Nanobody mutations against a PadR family transcriptional regulator

The target is a PadR family transcriptional regulator from Pseudonocardiales, possibly a single domain of it: MTVQTQAVLHALLADPTAELYGLEIAERTNLLPGSTYPILTRLLEAGWIQDRWEEVDPHDERRPRRRYYRLTEDGAASAREALRKTTKSLAESLPLWNATVEGTS

The starting binder is a nanobody (VHH): QVQLVETGGGLVQPGGSLRLSCTASGFITPYNLMTWYRQAPGKQRELVAVITGEDGTTNYTDSVRGRFTISRDNTKNMVYLQMNSLKPEDTAVYYCNVPLYNSWGQGTQVTVSS

Modelled complex:
Amino acid sequence: MTVQTQAVLHALLADPTAELYGLEIAERTNLLPGSTYPILTRLLEAGWIQDRWEEVDPHDERRPRRRYYRLTEDGAASAREALRKTTKSLAESLPLWNATVEGTS
Amino acid sequence: QVQLVETGGGLVQPGGSLRLSCTASGFITPYNLMTWYRQAPGKQRELVAVITGEDGTTNYTDSVRGRFTISRDNTKNMVYLQMNSLKPEDTAVYYCNVPLYNSWGQGTQVTVSS
């Protein structure tokens, strides 16, 4: 799981009941929108998130409609487990964090 | 984005204790990995301790193992470093860090001197 995907999952898990639009996710993760959309697409395809389009007054077209994303219930559980495994592995590898040349890696 | 503020540093005699605090704000979750680093004068910044979010797994560099304890309070988005049996070699600026975002605080000075 990439660092960028981890960042998107953290943004969504900060409030799993909240809906976020793409630019908001990009801002929270400090990612470019072009990096954010492919991640969101993969999460949609995996069933970890779901989307909806903003309801707008048809007579108020001052900006494009926003596409909102949120974790599904199963997606929240999967995201938590994936993040837990990743961070546990990193924490257990502390010597590699300080000295990358002392091993056979 | 995450903002980090370290507090609790000071001057202490060898063998003394200090407790550092790090307040995290912004888009942080209980699942973020949190770390403490330190930088002594003229040396590179080194990792001191790490704590995972959900299960609370901790790890330490060998020079502090058994003397320092990292902990966190996810309800307050705070991370702590309890430092016991302090030695002059522990003198450094201590930084809280969230590695995922490469986010650092301004640091807090710890000085251990007789």
């Amino acid at each position: 799981m990439t660092v960028q995907t981890q960042a998107v999952l953290h943004a969504l898990l900060a409030d799993p009941t909240a809906e976020l639009y793409g630019l908001e996710i990009a801002e929270r993760t400090n990612l470019l929108p072009g990096s954010t959309y492919p991640i969101l697409t993969r999460l949609l395809e995996a069933g970890w998130i779901q989307d909806r389009w903003e309801e707008v007054d048809p007579h108020d077209e001052r900006r494009p409609r926003r596409r909102y994303y949120r974790l599904t219930e199963d997606g929240a559980a999967s995201a938590r487990e994936a993040l837990r495994k990743t961070t546990k592995s990193l924490a257990e590898s502390l010597p590699l964090w300080n000295a990358t040349v002392e091993g056979t890696s | 984005q995450v903002q980090l503020v370290e507090t609790g540093g000071g001057l202490v005699q060898p063998g003394g204790s200090l407790r550092l605090s790090c307040t995290a704000s912004g888009f942080i979750t209980p699942y973020n990995l949190m770390t403490w680093y330190r930088q002594a004068p003229g040396k590179q910044r080194e990792l001191v301790a790490v704590i995972t979010g959900e299960d609370g797994t901790t790890n330490y560099t060998d020079s502090v193992r058994g003397r320092f304890t990292i902990s966190r309070d996810n309800t307050k988005n705070m991370v702590y470093l309890q430092m016991n049996s302090l030695k002059p070699e522990d003198t450094a600026v201590y930084y809280c860090n969230v590695p995922l975002y490469n986010s650092w605080g301004q640091g807090t000075q710890v000085t251990v001197s007789s």

Numbering is sequential along each chain, with no antibody scheme. Every structure and outcome here is a model's prediction, and nothing has been measured.

The site combines helical surfaces with a hydrophobic loop near the target's C-terminus. The nanobody's first binding loop, CDR1, reaches from target R28 and H10 across to target R80, T87 and L90. CDR3 meets target V3, Q6, A7 and H10, while CDR2 and framework residue L47 lie against target L94. Each mutant is made from, and compared with, the best design so far, called the parent sequence. All mutations are in the binder.

The first mutant combines T57G and N59D in CDR2 with L100F and Y101I in CDR3, and by the model it is far less likely to bind. In the parent, N59 hydrogen bonds to the backbone of target A91, L100 fits against target V3, Q6 and H10, and Y101 covers target A7. The mutant cannot be placed reliably, so it is unclear which disturbance matters.

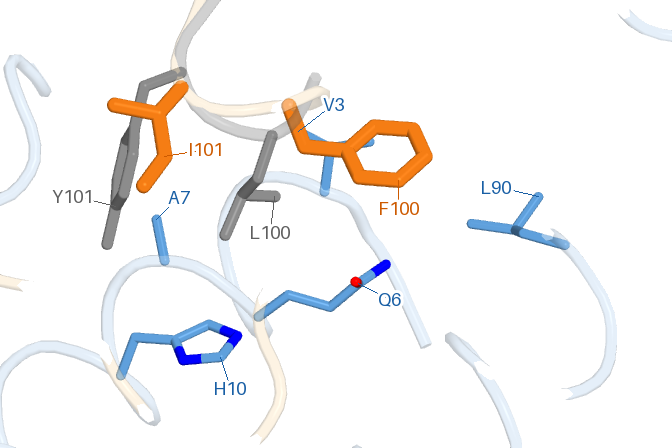
L100F and Y101I overlaid on the parent pose near target V3, Q6, A7 and H10, with old side chains gray, new ones orange and target residues blue. In every panel, a dashed line is a polar contact in that particular model; the description keeps to bonds found in a majority of the models.

With F27Y in CDR1 and E54D and T57I in CDR2, the model finds binding more likely. Y27 rests on target R28 just as the phenylalanine does. The shorter D54 forms a salt bridge with target R84, which E54 only grazes, and I57 settles against target K88, where threonine makes little contact. These CDR2 contacts plausibly explain the gain, and all three mutations enter the parent sequence.

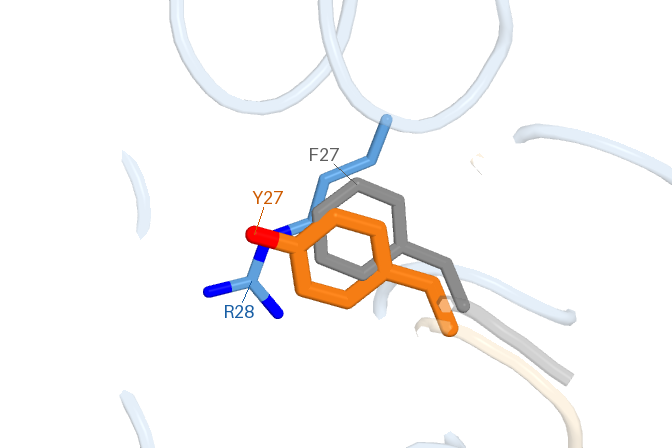
F27Y beside target R28.

L33Y in CDR1, together with I57D and N59V, makes predicted binding far less likely. The parent's L33 sits among target T87, L90 and W97, where a tyrosine may not fit. Valine also lacks the amide that N59 offers the backbone of target A91. No dependable pose emerges to check either idea, and the parent stays.

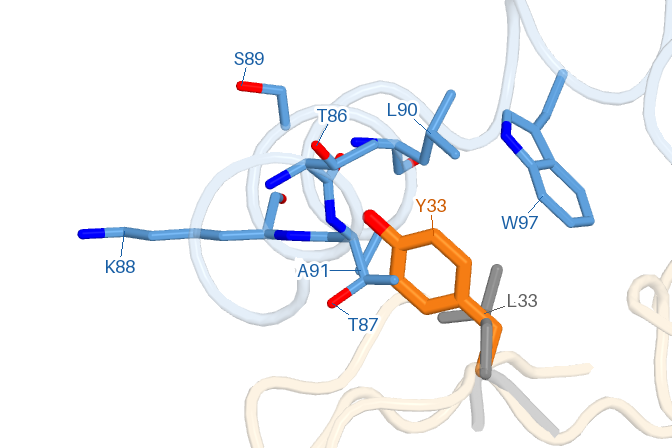
L33Y overlaid on the parent pose near target T87, L90, A91 and W97.

Pairing N32D in CDR1 with N102Y in CDR3 gives a mutant the model rates far less likely to bind. N32 lies against target H10 in the parent, whereas N102 has no consistent partner. Burying a charge at position 32 could be costly, but the mutant's placement is uncertain and N102Y may contribute.

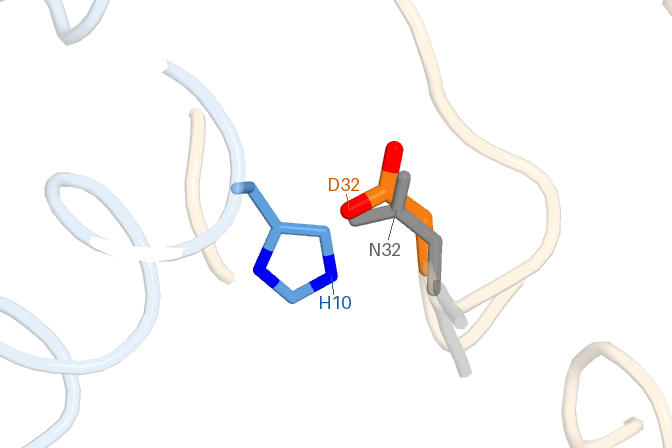
N32D beside target H10.

Next come T29S, Y31M and N32L in CDR1, plus Y101F, and this mutant is far more likely to bind, by the model. S29 keeps the hydrogen bond to target H10. M31 gives up the tyrosine's hydrogen bond to target R80 but still lies along target R80, L83 and R84, and its backbone now bonds to target T87. L32 puts a nonpolar side chain against target H10, and F101 sits on target A7, which Y101 only brushes in the parent.

The whole pose also shifts. Binder L47 moves from target W97 to L96, V50 leaves target A91, and N59 trades its bond to that alanine for contact with target W97. Better hydrophobic fit is a reasonable explanation, though no single mutation can take the credit. All four are carried forward.

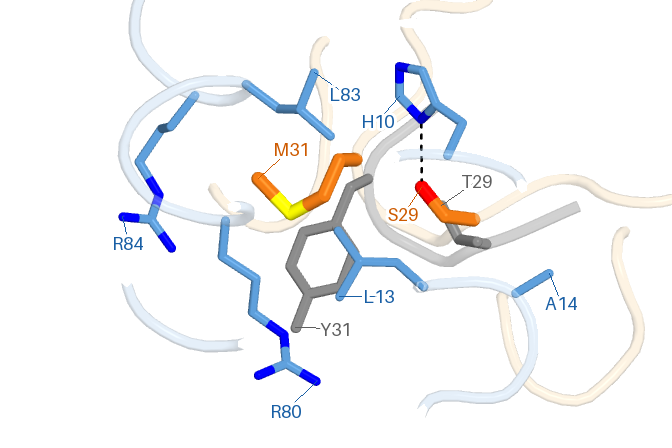
Y31M and T29S among target H10, L13, R80, L83 and R84.

P30F in CDR1 with D55E in CDR2 leaves the nanobody less likely to bind in the prediction. Both positions are peripheral: P30 skims target L13, F30 skims target R80, and either acid at 55 hardly reaches target R84. The contacts do not explain the drop, and neither mutation is kept.

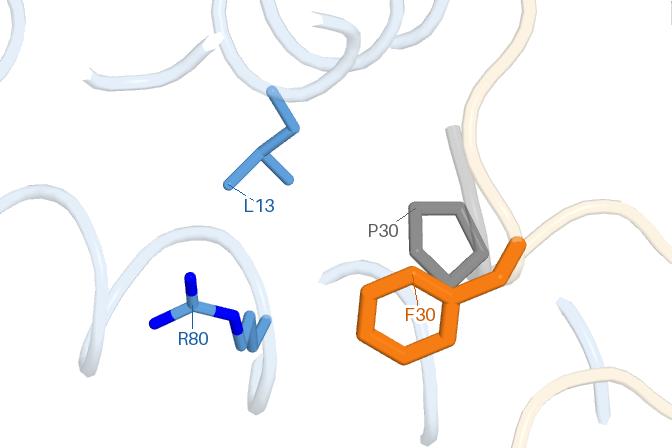
P30F near target L13 and R80.

For G53K in CDR2 and F101R, the model's verdict is far less likely to bind. The parent has glycine just touching target T87 and phenylalanine on target A7. Two long cationic side chains may be hard to accommodate at a site already bearing several arginines, although there is no trustworthy pose to show this.

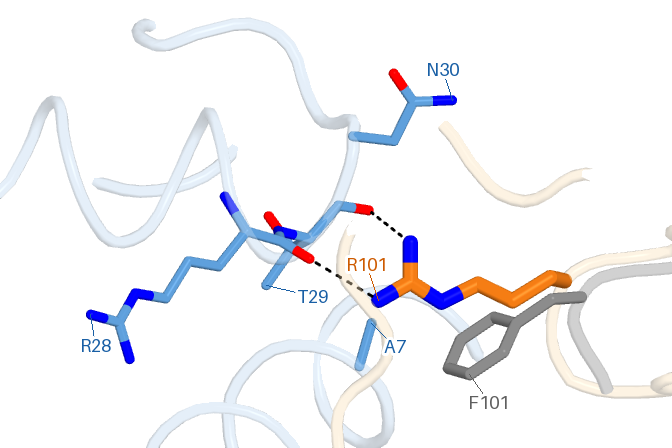
F101R with target A7, R28, T29 and N30.

S29Q with L33I also comes out far less likely to bind, and the model settles on no clear pose. Glutamine may be too long to reproduce the hydrogen bond from S29 to target H10. Isoleucine branches closer to the backbone than leucine, which could alter the fit against target T87, L90 and A91.

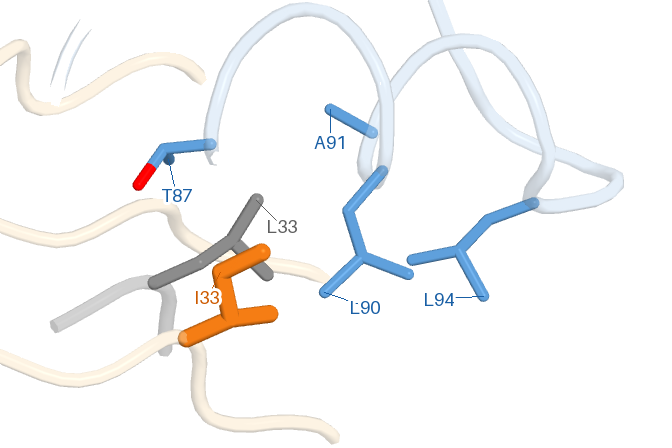
L33I near target T87, L90, A91 and L94.

M31Y and L32N restore two starting residues, and modelled binding becomes far less likely. The parent's M31 lies along the helix bearing target R80 and its L32 on target H10, while the mutant has no reliable placement. This supports the importance of M31 and L32 as a pair. Since Y31 and N32 do allow a pose in the starting design, their effect apparently depends on the surrounding sequence.

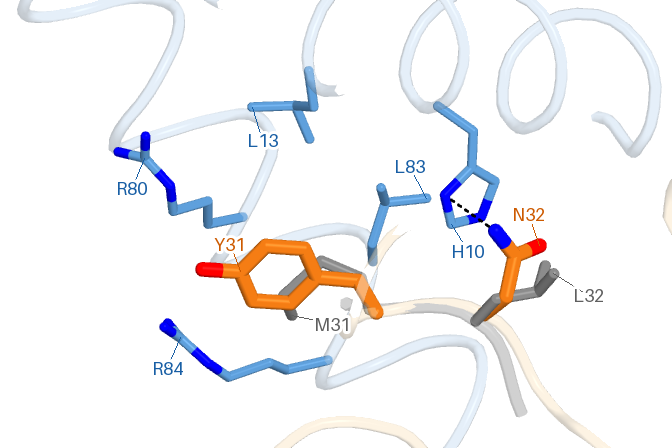
M31Y and L32N near target H10, R80, L83 and R84.

A mutant carrying L32V, L33F, G53A and F101D is predicted to be far less likely to bind. It reshapes the two leucines that meet target H10 and L90, and puts an acid where a ring covers target A7. An alanine methyl group offers a carboxylate no compensation for lost water, but with four changes and an unresolved pose, that is only one candidate cause.

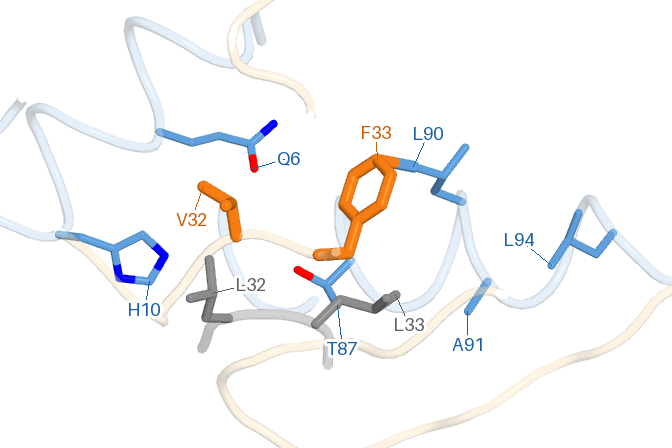
L33F and L32V near target H10, T87, L90 and A91.

Combining S29K, L32F and L33F with T52R in CDR2 makes binding far less likely, according to the model. Each mutation enlarges a side chain already in contact, with 29 and 32 on target H10, and 33 and 52 on target T87. Crowding would be a natural reason for the lack of a convincing pose.

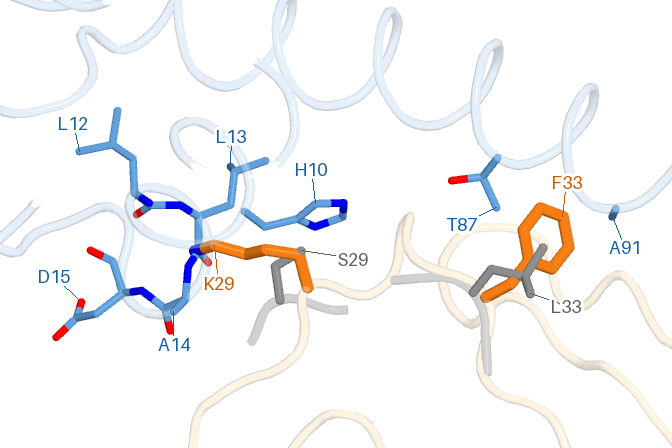
L33F and S29K overlaid on the parent pose near target H10, L13, T87 and A91.

The model rates L32F, L33P, D55K and L100M together as far less likely to bind, and cannot position the mutant with confidence. Proline removes the leucine's reach toward target L90 and constrains the backbone, while lysine brings positive charge near target R84. The contacts of L32 with target H10 and of L100 with target V3 and Q6 may suffer too.

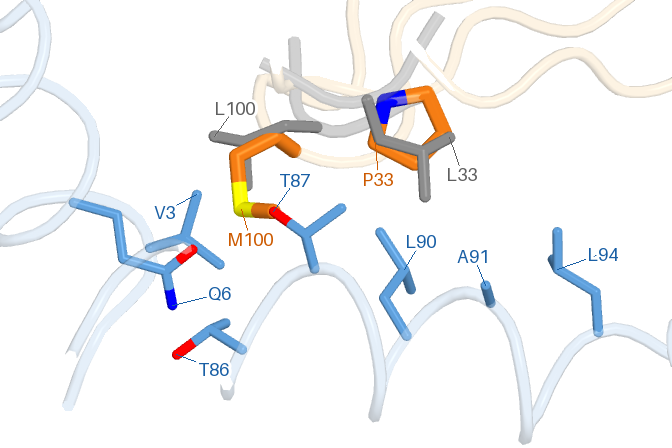
L100M and L33P with target V3, Q6, T87, L90 and A91.

I28L, S29W, L32S and T35S all fall in CDR1, and the resulting mutant is far less likely to bind in the model. I28 and T35 make only glancing contacts in the parent, so suspicion falls on the residues pressed against target H10, where 29 becomes very bulky and 32 small and polar. The new geometry is too uncertain to confirm that.

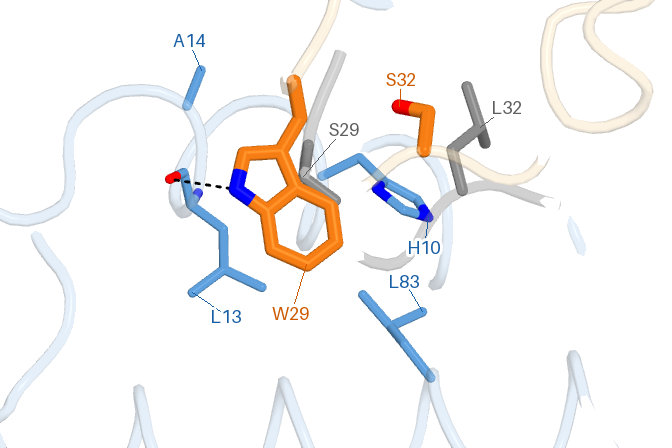
S29W and L32S near target H10, L13, A14 and L83.

Three reversions, Y27F, M31Y and D54E, accompany L33I, and predicted binding is far less likely. This time there is a pose to read. F27 keeps target R28 but lacks the tyrosine's contact with target A11. Y31 touches target L13 and R80, losing target L83, R84 and the backbone bond to target T87, and E54 drops the salt bridge to target R84. I33 keeps the leucine's partners, so the visible losses lie with the reversions.

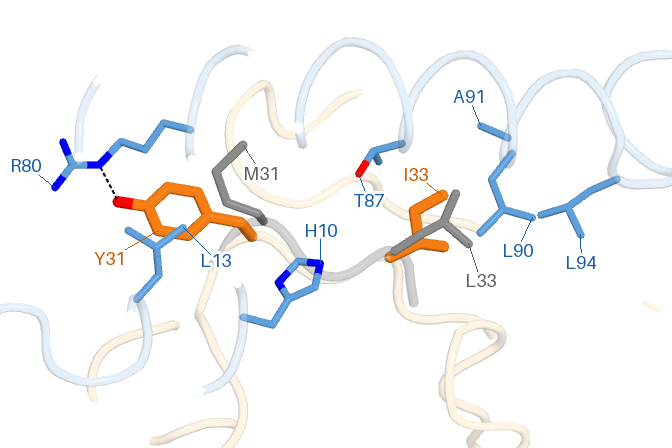
M31Y and L33I near target L13, R80, T87, L90 and A91.

With S29F, T52A and F101W, the nanobody is again far less likely to bind, by the model. F29 still touches target H10 but loses the hydrogen bond and the contact with target L13. A52 scarcely reaches target T87, while W101 stays on target A7. A new contact between binder Y27 and target A14 apparently does not compensate, and the parent sequence is unchanged.

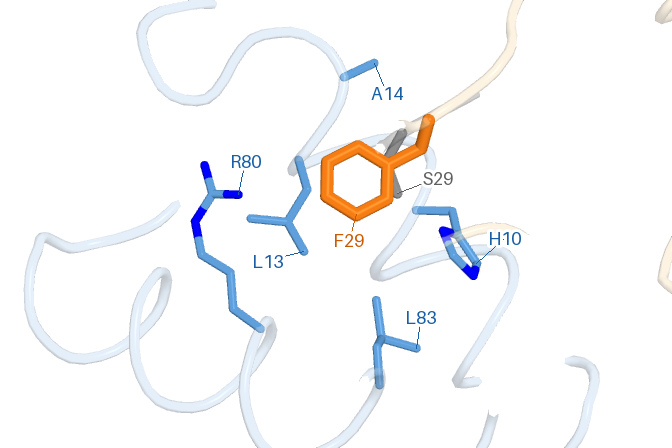
S29F near target H10, L13 and A14.

S29T, along with V50P in CDR2, makes the nanobody more likely to bind in the prediction. T29 retains the serine's interactions with target H10 and L13 and adds a backbone hydrogen bond to that histidine. P50 keeps the valine's contact with target L94 and also reaches target W97. These gains seem to outweigh binder L33 losing touch with target T87, and both mutations join the parent sequence.

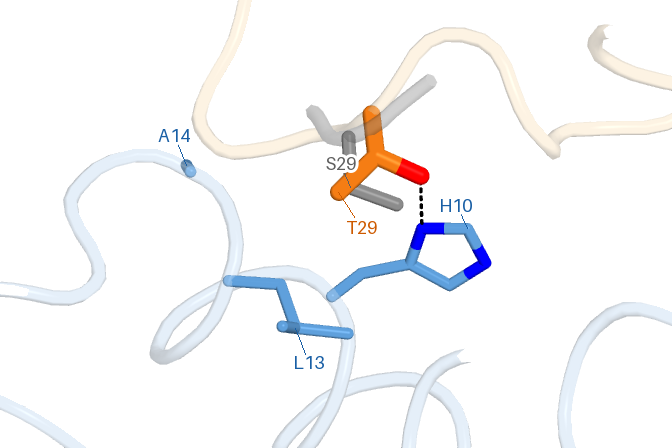
S29T beside target H10, L13 and A14.

On that parent, L32G, L33P and I57T give a mutant the model considers far less likely to bind. They reduce the hydrophobic surface facing target H10, target L90 and A91, and target W97, respectively. Adjacent glycine and proline could also distort CDR1, though no credible pose is available to inspect.

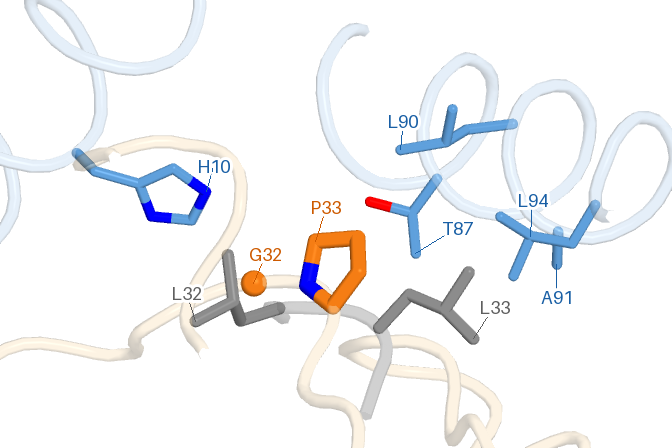
L33P and L32G near target H10, T87, L90 and A91.

The best design overall is the mutant made with S29T and V50P: QVQLVETGGGLVQPGGSLRLSCTASGYITPMLLMTWYRQAPGKQRELVAPITGDDGITNYTDSVRGRFTISRDNTKNMVYLQMNSLKPEDTAVYYCNVPLFNSWGQGTQVTVSS

It differs from the start by F27Y, Y31M, N32L, V50P, E54D, T57I and Y101F, with position 29 back at threonine. The model is confident of its interface and rates it far more likely to bind than the starting nanobody.

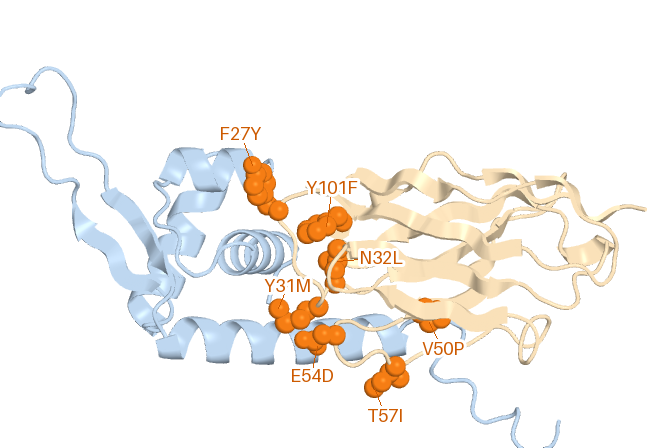
The final complex, with the target pale blue, the binder pale orange and side chains that differ from the start as orange spheres.

For this target, the predictions favor an interface built around CDR1. That means a small hydroxyl side chain at 29 to bond with target H10, methionine at 31 along target R80, L83 and R84, leucine at 32 on target H10, and leucine at 33 on target L90 and A91. Binder Y27 extends this surface to target A11 and R28.

Around that core, they favor aspartate at 54 to pair with target R84, and leucine at 100 and phenylalanine at 101 against the target's N-terminal helix. The target loop from L94 to W97 is met by nonpolar binder residues L47, P50 and I57, helped by T52, T61 and a hydrogen bond from N59 to the backbone of target L96.

The predictions argue against long or bulky residues at 29, replacing either leucine at 32 or 33, and putting charge at 101. Every mutant changes several residues at once, so these preferences are inferred from combinations and may shift in another sequence background.